# Side-chain changes in a minibinder against an Alcaligenaceae lysozyme

The starting design was a 67-residue minibinder with three helices, modelled against a lysozyme from Alcaligenaceae.

Target sequence: MDARTKVAAGAAAIAVSALVGLEGYTGGPYLDSAGVLTDCYGNTKNVRRDLVRSQAQCQALLNSEALRIGNHILSLTTRPVSTQTLASYISFTYNVGDSAFRASTLLKLHNQGRYREACEQMRRWVYVTVAGIKIRLQGLVNRRDKEVALCLSGLN

Starting binder: MRTIKIKLDEKEKEILVYFIQKLDKNNHGITEEDIEEMRAFLERIKGRPESESLYRFIMFKIEIARQ

The binder sat across two stretches of the target. Along the first, its helix 1 laid K13 on target I133, V17 and Q21 on target I135, and I20 on target V130 and I135. Binder Q21 also hydrogen-bonded to the backbone of target R136. In the flanking loops, binder I4 touched target A131 and shared a backbone hydrogen bond with G132, while binder D24 rested on target L137 and bonded to the backbone of G139.

Helix 3 covered the second stretch. Binder F57 lay against target G35 and reached V130, binder F60 met target Y30 and L31, and binder K61 hydrogen-bonded to the target backbone at L31 and D32.

All structures and shifts in binding described here were computed, and none was confirmed by measurement. Each step was made on the working design, the best one up to that point, and compared with it.

## Step 1: K61Q/I64R

With K61Q/I64R, the binder ended up with better predicted binding. I64 had only grazed target Y30, whereas arginine settled against it, plausibly because its long chain and flat charged tip suit an aromatic ring. Q61 kept the hydrogen bond to target L31 but lost lysine's contacts with target D32. This step alone could not divide the credit, and both changes were carried forward.

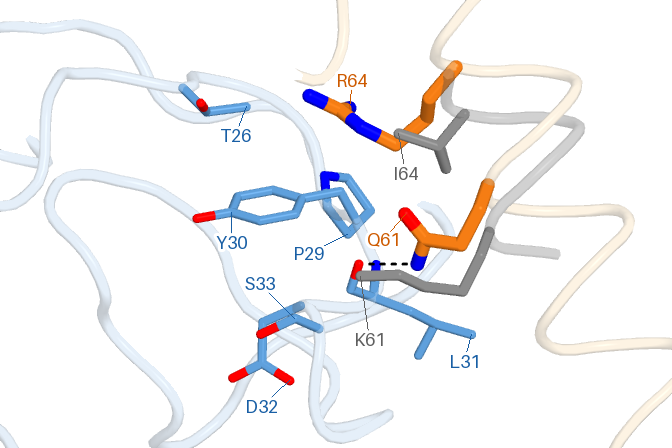
K61Q/I64R beside target Y30, L31 and D32, with old side chains in gray, new ones in orange and target residues in blue. Dashes in these pictures mark polar contacts in a single prediction; the text counts only contacts that most of the models share.

## Step 2: D24V

Introducing D24V brought a decline in predicted binding. The aspartate had rested on target L137 and hydrogen-bonded to the backbone of Q138 and G139. Valine's side chain cannot make such bonds, a likely cause, although the variant could not be placed reliably on the target. D24 stayed.

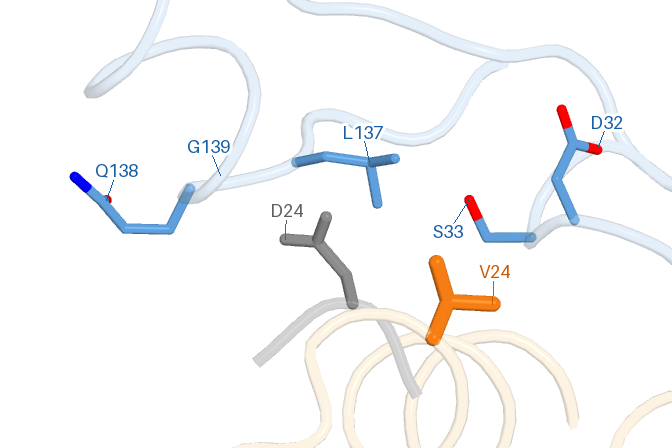
D24V laid onto the earlier design's pose, near target L137, Q138 and G139.

## Step 3: K13I

Computed against the working design, K13I was strongly negative for binding. Lysine had lain against target I133, and the variant found no dependable binding position. A hydrophobic neighbor was apparently not reason enough to trade a long, charged side chain for a branched, nonpolar one. The change was dropped.

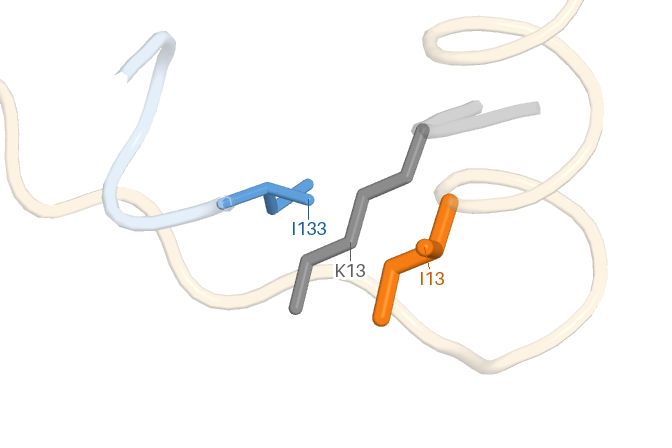
K13I beside target I133.

## Step 4: F60S

With F60S, the binder was predicted to hold the target more avidly. Phenylalanine had touched target Y30 and L31, and serine kept only L31. Nearby, however, binder F57 regained contact with target V130, and binder Q61 gained a hydrogen bond to the backbone of target D32. Removing the bulky ring may have let helix 3 seat better. F60S joined the working design.

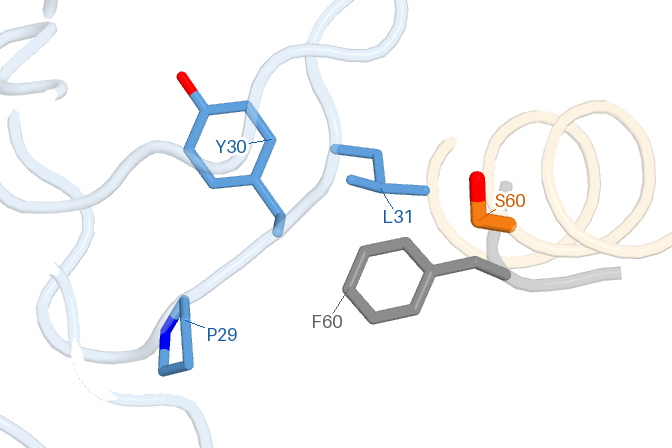
F60S beside target P29, Y30 and L31.

## Step 5: I6F/R64V

As for I6F/R64V, modelled binding ended up far worse. I6 had brushed target A131 and R64 had leaned on target Y30, but neither replacement held a steady contact. Valine was probably too short to reach the ring, though the change at binder position 6 may also have hurt. Neither was kept.

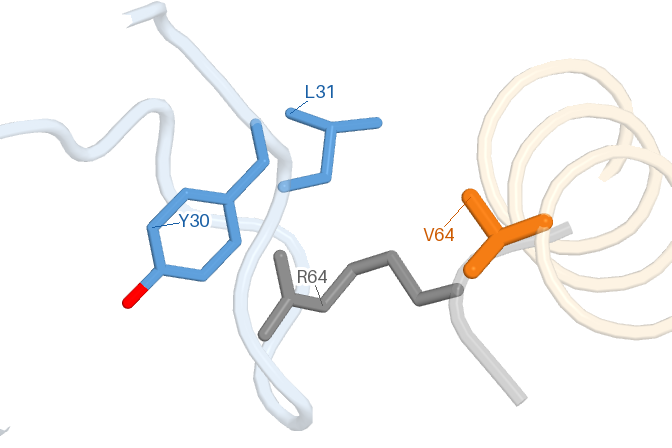
R64V near target Y30 and L31.

## Step 6: F57Y

Introducing F57Y gave an improvement in predicted binding. Tyrosine preserved the ring's contacts with target S33, G35 and V130 and added a hydrogen bond to the S33 backbone. The extra hydroxyl seemingly found a polar partner at no cost to the packing. Y57 was carried forward.

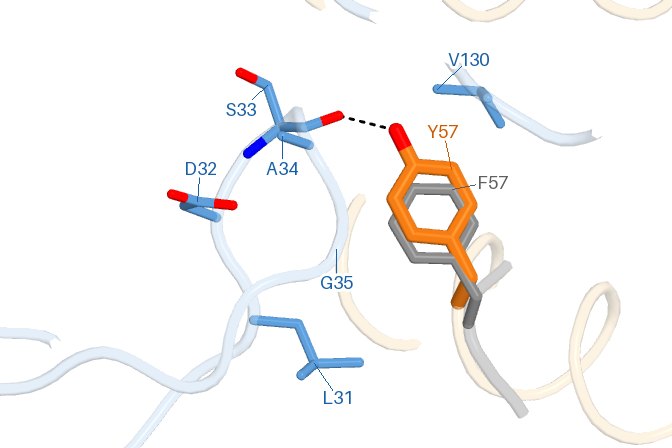
F57Y among target S33, G35 and V130.

## Step 7: L16N/S60W

Against the working design, L16N/S60W came out sharply negative for computed binding. L16 had lightly touched target V130, A131 and I133, and S60 had sat on target L31. The variant's placement was uncertain. Tryptophan may have crowded a spot where a smaller residue had helped, or asparagine may have suited its nonpolar surroundings poorly. Both were discarded.

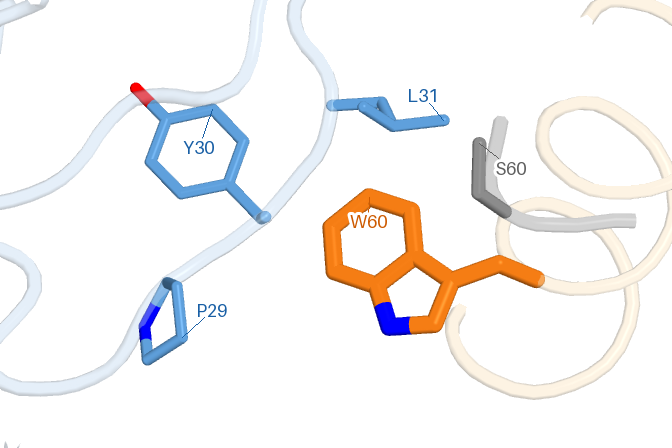
S60W laid onto the earlier design's pose, near target P29, Y30 and L31.

## Step 8: K13E

With K13E, the binder was expected to bind far less avidly. Glutamate still lay against target I133, and binder M1 picked up a contact with target A34, so the contacts did not explain the loss. Together with K13I, the result suggested that lysine's positive charge or reach mattered. K13 remained.

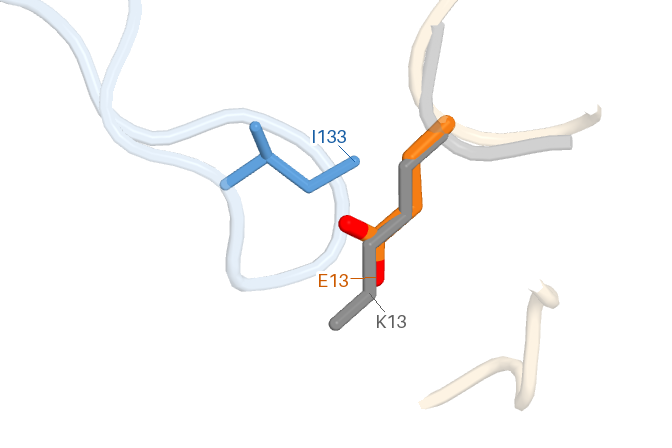
K13E beside target I133.

## Step 9: D24I

D24I left the binder with far worse predicted binding. No trustworthy arrangement of the complex emerged. Isoleucine might seem a match for target L137, but like valine it lacks the carboxylate that can accept hydrogen bonds from the target backbone at Q138 and G139. Those bonds probably counted for more than nonpolar contact, and D24 was retained.

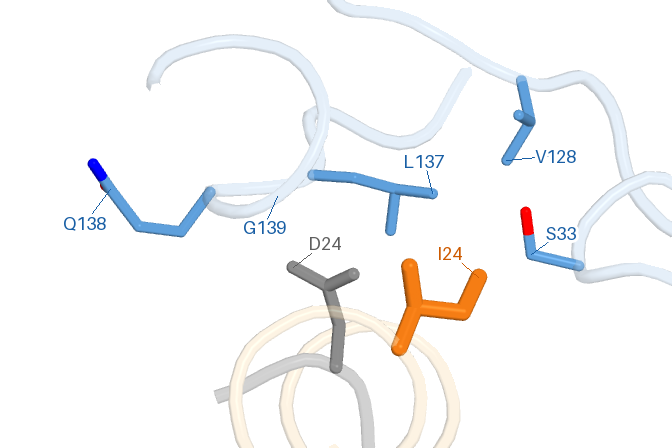
D24I laid onto the earlier design's pose, near target L137, Q138 and G139.

## Step 10: E32D/G47D

Introducing E32D/G47D into the binder produced essentially no shift in predicted binding. Neither position, in helix 2 and a loop respectively, steadily touched the target before or after. Binder M1 gained a contact with target A34 to no evident benefit. The working design stayed as it was.

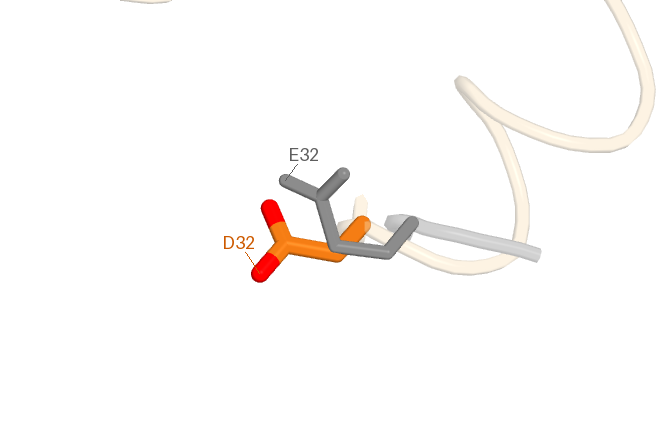
Binder E32D, with no target residue close enough to be drawn.

## Step 11: K11E/R64E

The computed outcome of K11E/R64E was negative for binding. Position 11, in helix 1, had no lasting target contact in either form. E64 still met target Y30, and binder S60 gained a hydrogen bond to the backbone of target L31, so lost contacts were no explanation. Either charge reversal could have been responsible, and the pair was dropped.

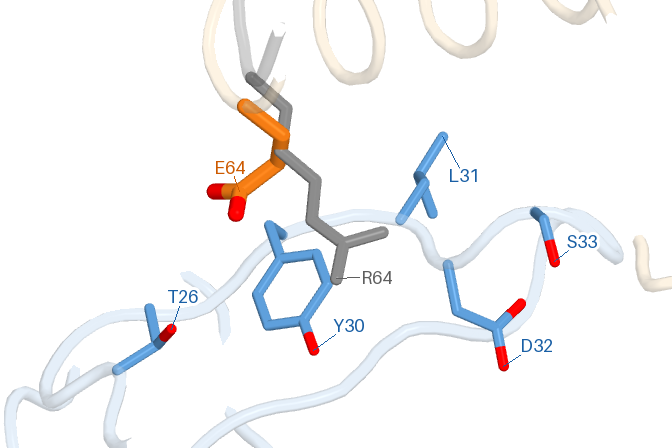
R64E near target Y30, L31 and D32.

## Step 12: D24Y/Y57L

With D24Y/Y57L, the binder was predicted to bind much less avidly. Its position on the target could not be settled. The changes removed both the carboxylate that had bonded to target Q138 and G139 and the tyrosine that had bonded to target S33 and covered G35 and V130. Both sides of the interface may have suffered, in unknown shares. Neither change was adopted.

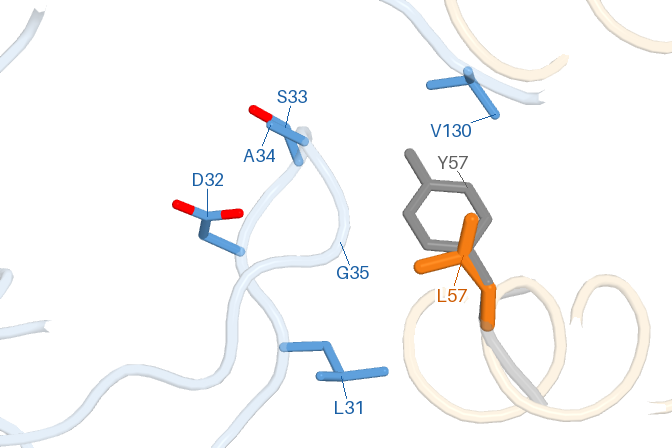
Y57L laid onto the earlier design's pose, near target S33, G35 and V130.

## Step 13: L8A

As for L8A, predicted binding ended up far worse. This loop leucine had only skimmed target I133, yet the variant could not be modelled convincingly on the target. So faint a contact hardly explained the loss, and leucine may instead have braced the binder's own structure ahead of helix 1. L8 was kept.

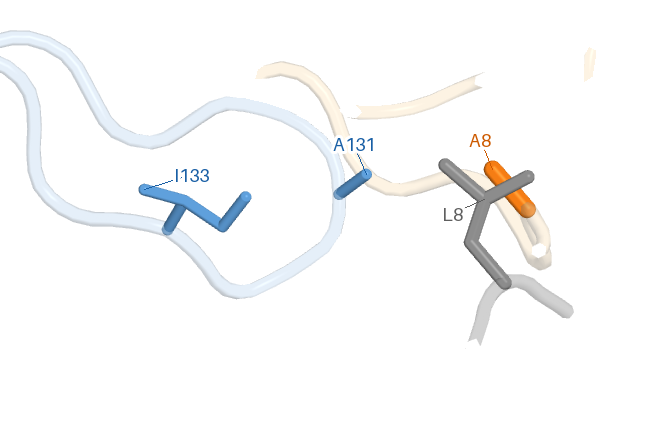
L8A near target A131 and I133.

## Step 14: Q21L/S60R

Introducing Q21L/S60R caused a steep decline in modelled binding. Q21 had lain on target I135 and bonded to the backbone of R136, while S60 had touched target L31. The variant gave no reliable complex. Leucine's inability to form that bond, arginine's bulk, or both may have been to blame. The pair was set aside.

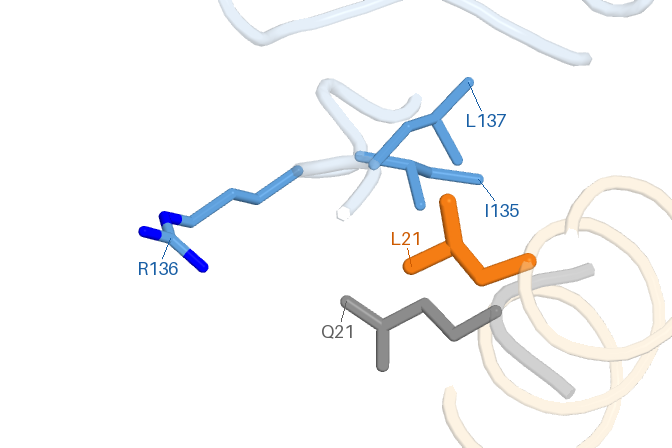
Q21L laid onto the earlier design's pose, near target I135, R136 and L137.

## Step 15: K25S/E50G

Computed against the working design, K25S/E50G was positive for binding. Both positions lay in binder loops and made no steady target contact before or after, leaving the gain unexplained by contacts. An effect on loop shape was possible, particularly next to binder D24, but neither change was tested alone. Both were carried forward.

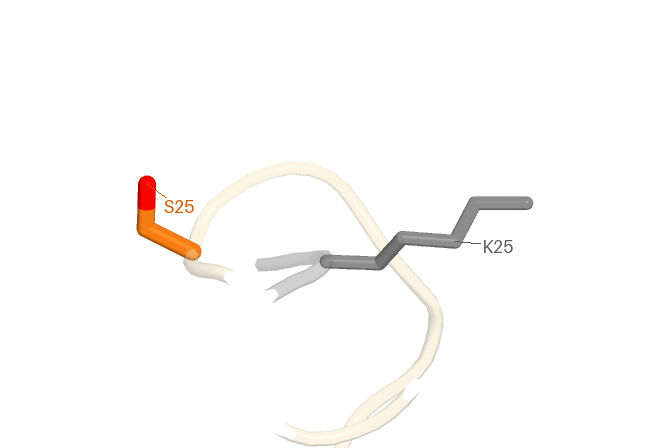
K25S with the old binder laid onto the new pose and no target residue close enough to be drawn.

## Step 16: R64I

With R64I, the binder was expected to hold the target less avidly. The restored isoleucine lay against target Y30, as arginine had, so touching the ring was not the whole story. This single change supported a contribution from arginine itself, perhaps through a cation–π interaction with the tyrosine. R64 stayed.

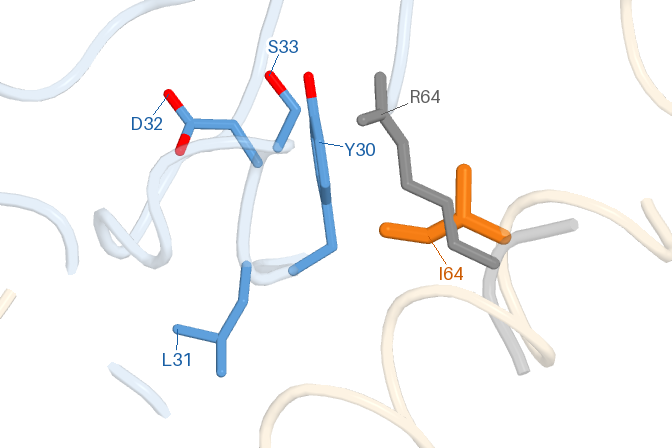
R64I near target Y30, L31 and D32.

## The design with K25S/E50G/F57Y/F60S/K61Q/I64R

The best design was the one reached in step 15. It was predicted to bind far better than the start, and its interface was modelled with confidence.

Final binder: MRTIKIKLDEKEKEILVYFIQKLDSNNHGITEEDIEEMRAFLERIKGRPGSESLYRYIMSQIERARQ

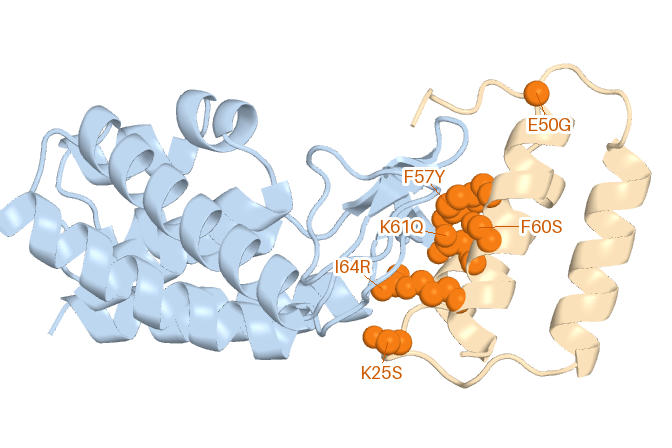
The whole final complex, with the target in pale blue, the binder in pale orange and side chains that differ from the start as orange spheres.

## What the predictions favored

Along target V130 to G139, the predictions favored nonpolar packing combined with hydrogen bonds to the backbone. Binder I4, V17 and I20 supplied packing, though they were never varied. Binder position 13 preferred lysine to isoleucine or glutamate, and position 24 preferred hydrogen-bonding aspartate to branched hydrophobic residues. Binder Q21 also bonded to the backbone but was changed only in a pair.

Along target Y30 to G35, they favored a hydroxyl-bearing ring at binder position 57, a small serine at 60 and arginine at 64. Binder Q61 supplied backbone hydrogen bonds, although its own effect was never isolated.

The predictions argued against replacing backbone-bonding side chains with nonpolar ones, adding bulk at binder position 60, removing the positive residues at 13 or 64, and trimming binder L8 merely because it made little contact with the target.